# Reshaping a nanobody's interface with an ArsR family regulator

A tryptophan on a helix is the landmark of this site on the target, an ArsR family transcriptional regulator from Halobacteria. The binder is a nanobody, numbered sequentially rather than by an antibody scheme. All structures and binding effects here are computed predictions, not measurements.

Target sequence: MRFKLLPEPPESLDVVADARRAVPLVPASEDDCTARLLRRLDFPSRDVARTWLTFLRALELVSETPSGFVREPTEPTPEHLRSAFERRIYGAREVLDSLETDESRTVDDVFAEFEDRVPVWETHRAAGDWRDVWRERVERIVEWAVLLDLAAERDEGYVRVERSGSPRRRA

Starting nanobody: QWQLVESGGGLVQAGGSLRLSCTASGFSISFDNMGWYRQTAGNEREWVAFIDTDGDANYADSVKGRFTISRDNAKNTVYLQMNSLKPEDTAVYYCAAIDSITGEPSWGQGTPVTVSS

Predicted complex (target, then binder):
């Protein structure tokens, strides 16, 4: 497995806050943090818990030190999560930029525009299945964007949602 | 802070072998995909080999069968075993740690490899 598929979006952002709280305030080992996530969030496997730990780090809610992983003081507000998602998740900004506010786009439409941004080492899978894997990753990005109120479902596709006070989109 | 340090480069005769090492400090490579890249003057960095967090490896066509990437997470180190070297393998070789979610690379300083005929 090369890029990790993002976690399945939970029913609410409260799960992100709960996952963050499973990581201690003093540095703890990867194994300890994974076990805490697995136990506290009732994740189905250690692999899912490890993916969540990596995802929390990407969202700037957890950091890695030489002594282990530690919870960041940053509160996981919806505004923080939206900002971190757009800045840190590979492909998130490009996927969001391909969505329109007044015309829906399917995942297939978004992936077609995204395809040339897949890193070359990802395209060298032995089975030649990288397009299916990356279409699924793009779909997962869109699903997270919906949970974060950056996108919305409309007419068998998705539209971009603009937050108030976003002058770059108005210019 | 955190860094990647490559070693093991040098001058070798065609048909020879080299083993490159890349050791991380300040972070654990356990969460990162690791890669080797190379660059010749006037050209962009070219991907050579990639190994994911599970140890699954991929190679560029030009090196497949001759190069082997491996990782030792306990030593925080990645290796590139280069066999049957050819003059076209001459380049500066770079190690990279690539975050599996963000895709953000952390690059090493590079180690030069020269393959003479």
């Amino acid at each position: 497995m090369r890029f990790k598929l993002l976690p399945e979006p939970p029913e609410s952002l409260d799960v992100v806050a709960d996952a963050r709280r499973a990581v201690p305030l003093v540095p703890a080992s990867e194994d300890d943090c994974t076990a805490r996530l697995l136990r506290r969030l009732d994740f189905p496997s250690r692999d899912v818990a490890r993916t969540w730990l990596t995802f929390l780090r990407a969202l700037e809610l957890v950091s890695e030190t030489p002594s282990g992983f530690v919870r960041e003081p940053t509160e996981p507000t919806p505004e923080h999560l939206r900002s971190a998602f757009e800045r840190r998740i590979y492909g998130a900004r490009e996927v969001l930029d391909s969505l329109e506010t007044d015309e829906s786009r399917t995942v297939d439409d978004v992936f077609a525009e995204f395809e040339d941004r897949v890193p070359v080492w990802e395209t060298h899978r032995a089975a030649g299945d990288w397009r299916d894997v990356w279409r699924e990753r793009v779909e997962r990005i869109v699903e997270w964007a919906v949970l974060l109120d950056l996108a919305a479902e409309r007419d068998e596709g998705y539209v971009r949602v603009e937050r108030s006070g976003s002058p770059r989109r108005r210019a | 802070q955190w860094q990647l340090v490559e070693s093991g480069g040098g001058l070798v005769q065609a048909g020879g072998s080299l083993r490159l090492s890349c050791t991380a400090s300040g972070f654990s490579i356990s969460f990162d995909n690791m890669g080797w890249y190379r660059q010749t003057a006037g050209n962009e960095r070219e991907w050579v080999a990639f190994i994911d967090t599970d140890g699954d490896a991929n190679y560029a066509d030009s090196v497949k069968g001759r190069f082997t990437i491996s990782r030792d997470n306990a030593k925080n180190t990645v290796y590139l075993q280069m066999n049957s070297l050819k003059p076209e393998d001459t380049a500066v070789y770079y190690c990279a740690a690539i975050d599996s979610i963000t895709g953000e690379p952390s690059w090493g300083q590079g180690t030069p490899v020269t393959v003479s005929s």

That tryptophan, target Trp121, starts out surrounded by nanobody Tyr37, Trp47, Phe50 and Ile98. Of the nanobody's three binding loops, CDR2 meets the target's N-terminus, while CDR1 and CDR3 both reach target Arg57.

## Step 1: threonine in place of Asp99

Q: Does threonine in place of Asp99 improve predicted binding over the starting design?

A: No, predicted binding declines. Asp99, in CDR3, forms a salt bridge with target Arg57, whereas neutral threonine finds no lasting partner. Nanobody Ser100 also loses its backbone hydrogen bond with target Lys4, and Ile101 leaves target Ala58, suggesting that the bridge helps position the loop. Asp99 stays.

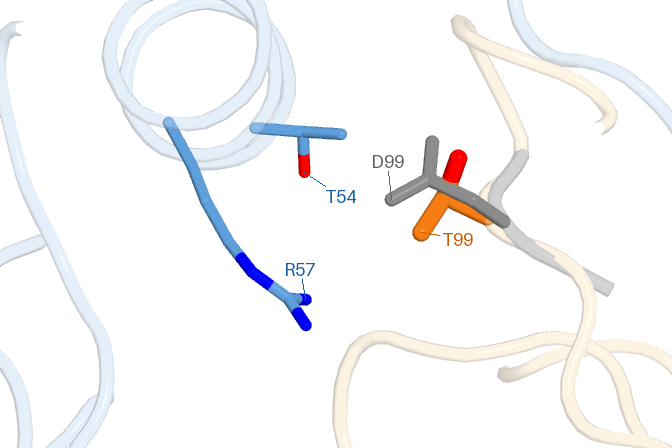
Threonine (orange) in place of Asp99 (gray), with target Thr54 and Arg57 in blue. Each close-up shows one of several predicted models, with close polar atoms joined by dashes; only those that persist from model to model count as bonds in the text.

## Step 2: leucine in place of Gly26

Q: Does the variant with leucine in place of Gly26 lose predicted affinity?

A: No, predicted affinity is preserved. This CDR1 glycine only grazes target Pro66. Leucine rests against it, and nanobody Phe31 gains contact with target Thr54, but the added packing brings no evident benefit. Gly26 is kept.

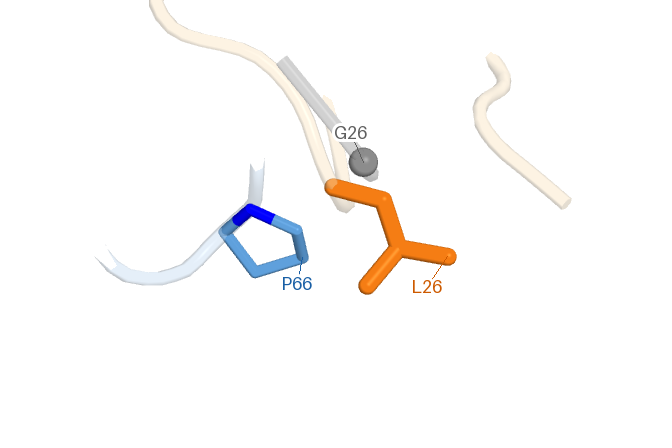
Leucine in place of Gly26, with target Pro66.

## Step 3: threonine in place of Ser28

Q: Where does threonine in place of Ser28 stand against the best design so far?

A: Level with it in predicted binding. The backbone of Ser28, in CDR1, hydrogen-bonds to target Glu64, which threonine merely brushes. That bond appears to contribute little. Ser28 remains.

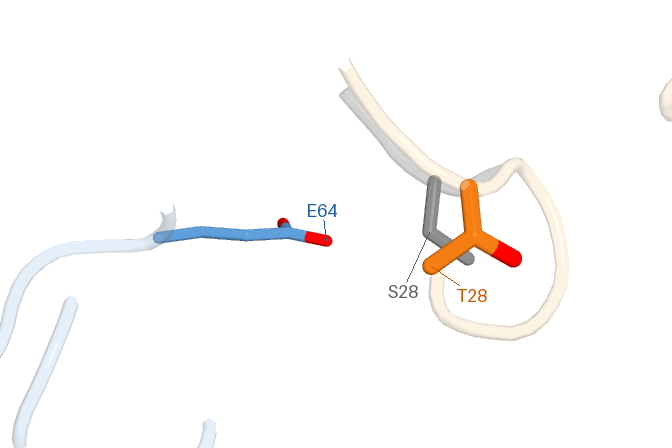
Threonine in place of Ser28, with target Glu64.

## Step 4: tyrosine in place of Asn58

Q: What consequence does tyrosine in place of Asn58 have for binding?

A: Modelled binding becomes weaker. Asn58, in CDR2, hydrogen-bonds to the backbone of target Trp121; tyrosine instead lies against target Arg2 and Arg125. Nanobody Tyr37 and Ile98 lose their hold on Trp121, and Trp47 leaves target Val120. The bulky ring probably unsettles this hydrophobic cluster. Asn58 stays.

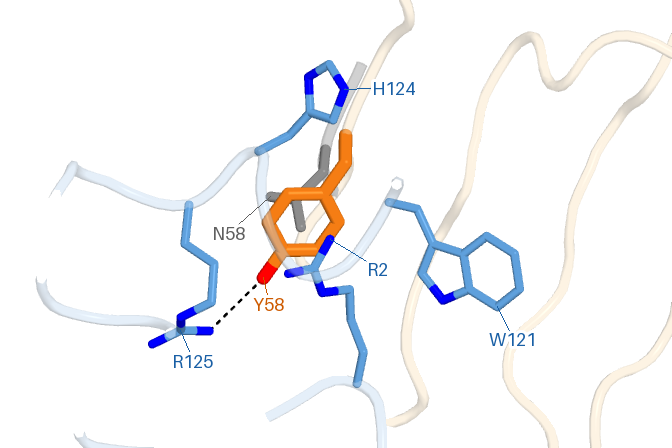
Tyrosine in place of Asn58, with target Arg2, Trp121, His124 and Arg125.

## Step 5: glycine in place of Ser100

Q: Might the variant with glycine in place of Ser100 bind more poorly?

A: No, similar binding is expected. Glycine gives up serine's packing against target Lys4 but keeps the hydrogen bond between their backbones, so the serine side chain seems dispensable. The substitution is not carried forward.

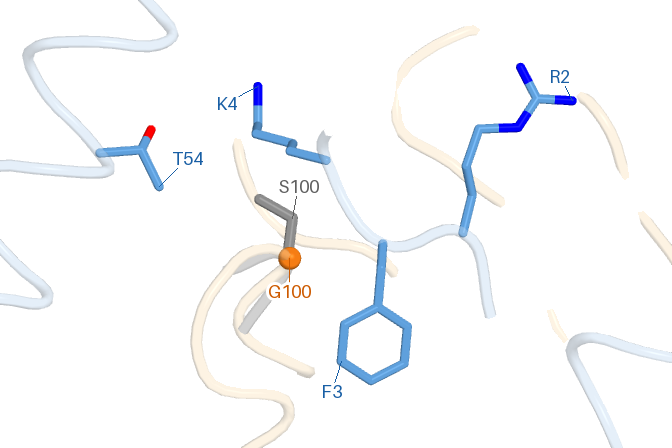
Glycine in place of Ser100, with target Arg2, Phe3, Lys4 and Thr54.

## Step 6: glutamate in place of Asp52, tryptophan in place of Ile101

Q: With glutamate in place of Asp52 and tryptophan in place of Ile101, is binding increased, decreased or unchanged?

A: Greatly decreased, in the prediction. Asp52, in CDR2, touches target Met1 and hydrogen-bonds to its backbone. Ile101 nestles among target Lys4, Leu6, Thr54 and Ala58, its backbone bonding to target Tyr90 and Arg137. The variant cannot be placed reliably on the target. Tryptophan may overfill the isoleucine's pocket, but neither substitution is tested alone. Both are dropped.

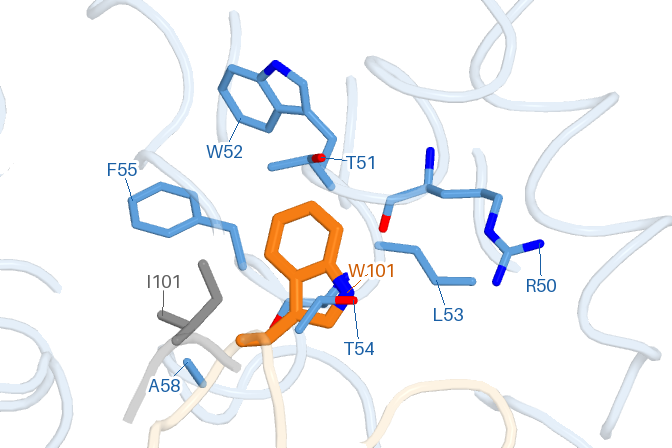
Tryptophan in place of Ile101, laid onto the earlier design's pose, with target residues including Thr54, Phe55 and Ala58.

## Step 7: tryptophan in place of Thr102

Q: Does tryptophan in place of Thr102 improve on the best design so far?

A: No, predicted binding declines sharply. Thr102, in CDR3, sits against target Ala58 and Arg88. A large indole ring may not fit there, though the variant's position is too uncertain to confirm this. Thr102 stays.

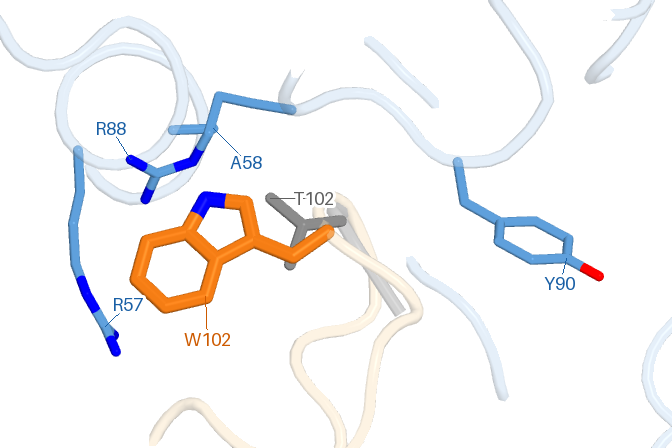
Tryptophan in place of Thr102, with target Arg57, Ala58, Arg88 and Tyr90.

## Step 8: leucine in place of Met34, proline in place of Ser100

Q: Is affinity lost with leucine in place of Met34 and proline in place of Ser100?

A: No, the variant gains predicted affinity. Neither residue at CDR1 position 34 steadily touches the target. Proline keeps serine's packing and backbone bond with target Lys4 and also reaches target Thr54. Its ring may stiffen CDR3 too, but this step alone cannot divide the credit. Both substitutions enter the best design so far.

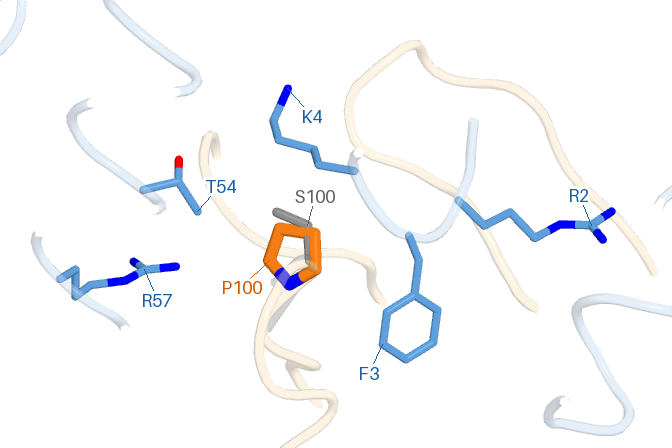
Proline in place of Ser100, with target residues including Lys4, Thr54 and Arg57.

## Step 9: leucine in place of Phe31

Q: Where does leucine in place of Phe31 stand against the best design so far?

A: Ahead in predicted binding. Phe31, in CDR1, now lies against target Glu30, Arg50 and Phe69, with a backbone hydrogen bond to target Arg57. Leucine keeps Glu30 and Phe69 and trades the arginine contacts for target Leu53. The smaller hydrophobic side chain may fit this patch more comfortably. Leu31 is carried forward.

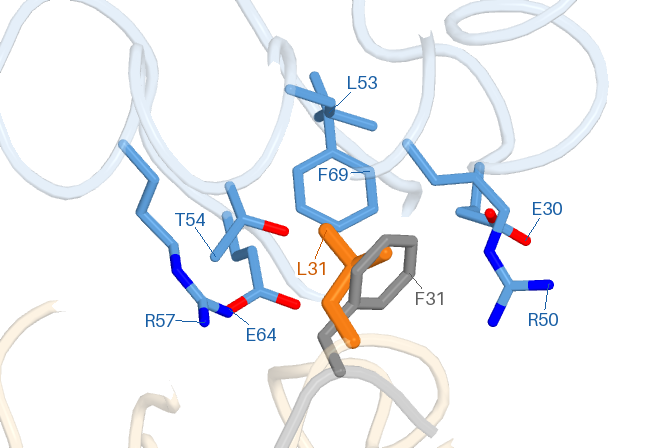
Leucine in place of Phe31, with target residues including Glu30, Arg50, Leu53 and Phe69.

## Step 10: tyrosine in place of Asp32

Q: What does tyrosine in place of Asp32 do to binding?

A: Predicted binding is essentially unchanged. Asp32, in CDR1, forms a salt bridge with target Arg57 but sits near the like charge of target Glu64. Tyrosine hydrogen-bonds to Arg57 and leans against it. New hydrogen bonds also join nanobody Ser30 to target Glu30, and the Leu31 backbone to Arg57. These gains and the reduced repulsion plausibly offset the lost bridge. Asp32 remains.

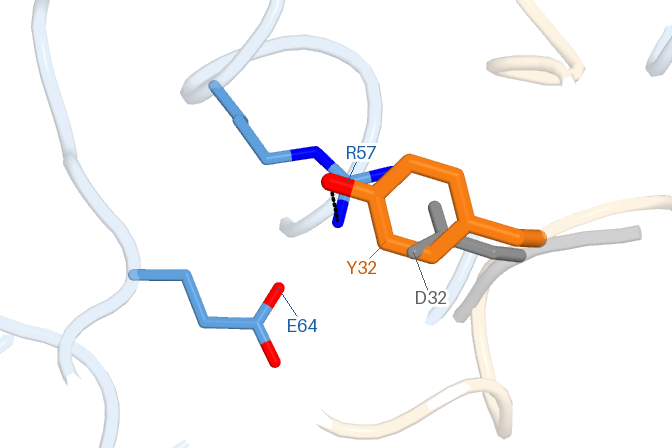
Tyrosine in place of Asp32, with target Arg57 and Glu64.

## Step 11: glycine in place of Asp32

Q: Might the variant with glycine in place of Asp32 bind more poorly?

A: Yes, far poorer binding is expected. The salt bridge with target Arg57 disappears and, unlike tyrosine, glycine offers no stable contact in return. It may also loosen CDR1. The position seems to need a side chain that engages the arginine, charged or not. Asp32 stays.

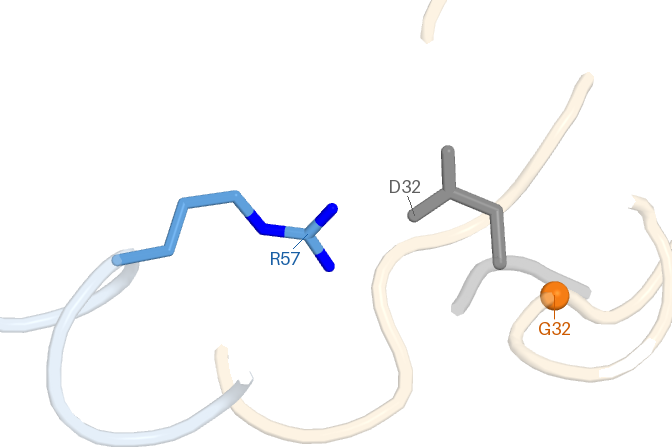
Glycine in place of Asp32, with target Arg57.

## Step 12: serine in place of Pro100

Q: With serine in place of Pro100, is binding increased, decreased or unchanged?

A: Decreased, in the model. Serine retains the packing and backbone bond with target Lys4 but loses target Thr54. Because nanobody Leu34 is still present, this reversal isolates a benefit of proline, probably its extra contact or its rigidity. Pro100 is kept.

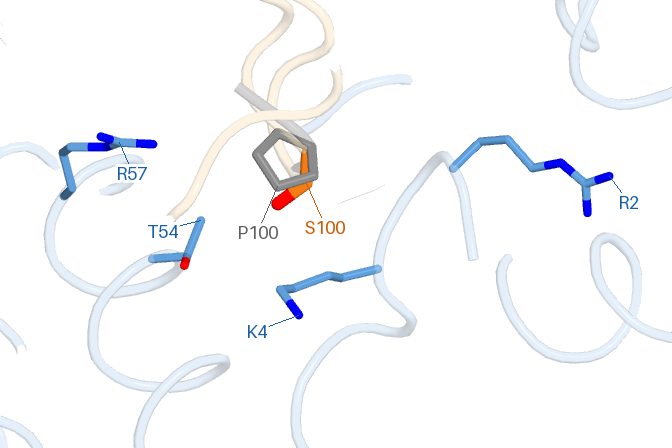
Serine in place of Pro100, with target Arg2, Lys4, Thr54 and Arg57.

## Step 13: histidine in place of Asn58, valine in place of Ile98

Q: Do histidine in place of Asn58 and valine in place of Ile98 improve on the best design so far?

A: No, predicted binding is on a par. Here Asn58 only skims target Arg2, while histidine rests against target Arg2 and Arg125 and hydrogen-bonds to the latter. In CDR3, valine preserves isoleucine's current contact with target Met1. Nanobody Ser30 gains a bond to target Glu30. The contacts do not explain the lack of improvement, and the substitutions could mask each other. Neither is adopted.

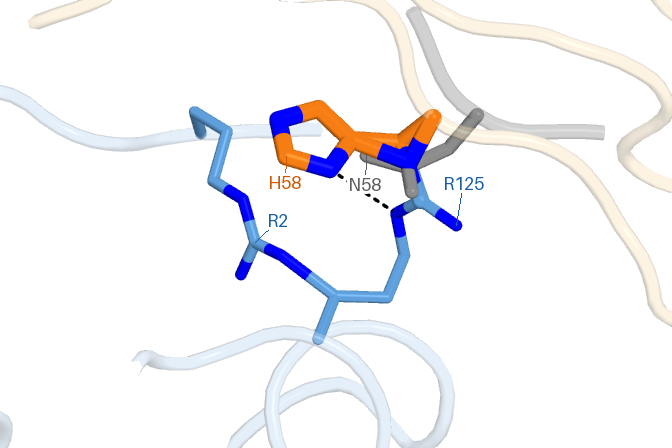
Histidine in place of Asn58, with target Arg2 and Arg125.

## Step 14: glutamate in place of Leu31

Q: Does the variant with glutamate in place of Leu31 lose affinity?

A: Yes, predicted affinity falls. Glutamate gives up leucine's contacts with target Leu53 and Phe69 and sets a negative charge against target Glu30. Nanobody Ser30 loses a backbone bond to target Arg50, and Ile101 leaves target Phe55. Repulsion and lost packing probably outweigh new contacts elsewhere with target Met1, Val120 and Trp121. Leu31 stays.

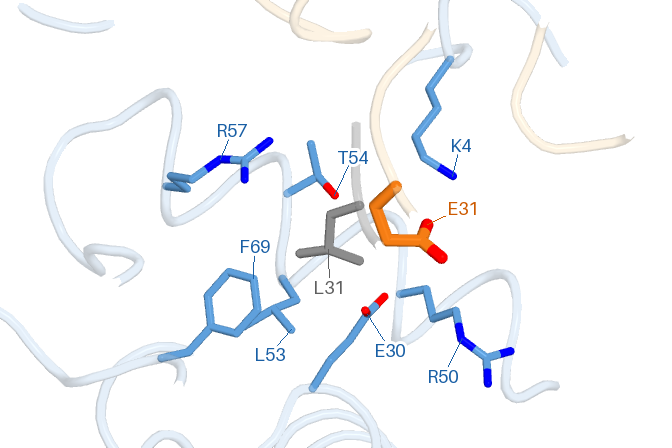
Glutamate in place of Leu31, with target residues including Glu30, Leu53 and Phe69.

## Step 15: phenylalanine in place of Gly103

Q: Where does phenylalanine in place of Gly103 stand against the best design so far?

A: Ahead in predicted binding. This CDR3 glycine hardly reaches target Phe3, whereas phenylalanine settles among target Tyr90, Pro119, Glu122 and Trp134, apparently filling a ring-lined hollow. Nanobody Ser30, Leu31 and Trp47 gain contacts with target Glu30, Arg50 and Val120, respectively, although Asn33 and Pro100 lose hydrogen bonds to the backbones of target Arg2 and Lys4. Phe103 is adopted.

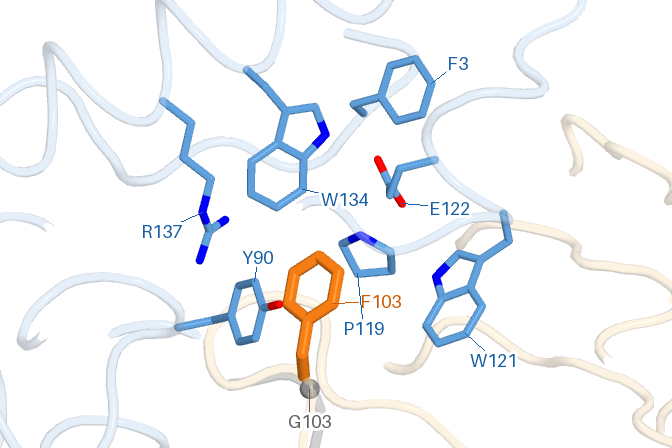
Phenylalanine in place of Gly103, with target residues including Tyr90, Pro119, Glu122 and Trp134.

## The resulting design

The best design overall carries Leu31, Leu34, Pro100 and Phe103, and is predicted to bind far better than the start, with a confidently modelled interface.

Final nanobody: QWQLVESGGGLVQAGGSLRLSCTASGFSISLDNLGWYRQTAGNEREWVAFIDTDGDANYADSVKGRFTISRDNAKNTVYLQMNSLKPEDTAVYYCAAIDPITFEPSWGQGTPVTVSS

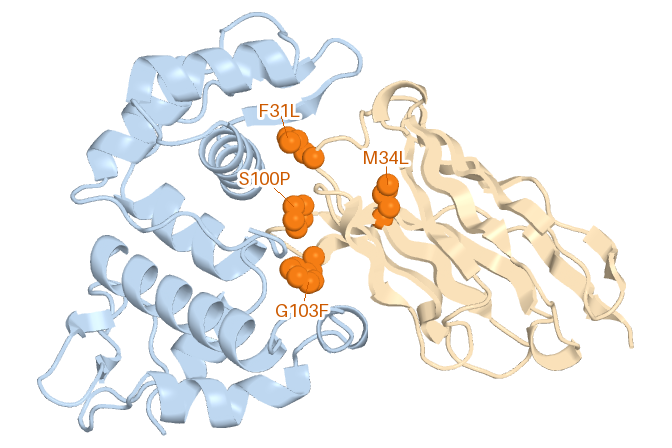
The final complex, with the target pale blue, the nanobody pale orange and the substituted side chains as orange spheres.

## What this target wants from a binder

The predictions favor engaging target Arg57 from both CDR1 and CDR3, with aspartate at nanobody position 99 and aspartate or tyrosine at 32. They also favor a medium-sized hydrophobic leucine at 31, a rigid proline at 100 and an aromatic phenylalanine at 103.

In the final model, nanobody Tyr37, Trp47, Phe50 and Ile98 enclose target Trp121, with Asn58 bonded to its backbone. Compact Ile101 and Thr102 sit against target Ala58, and nanobody Glu104 pairs with target Arg88.

The predictions argue against glutamate at 31, glycine at 32, tyrosine at 58, threonine at 99 and tryptophan at 102. Tryptophan at 101 is also suspect, though it is tested only alongside glutamate at 52.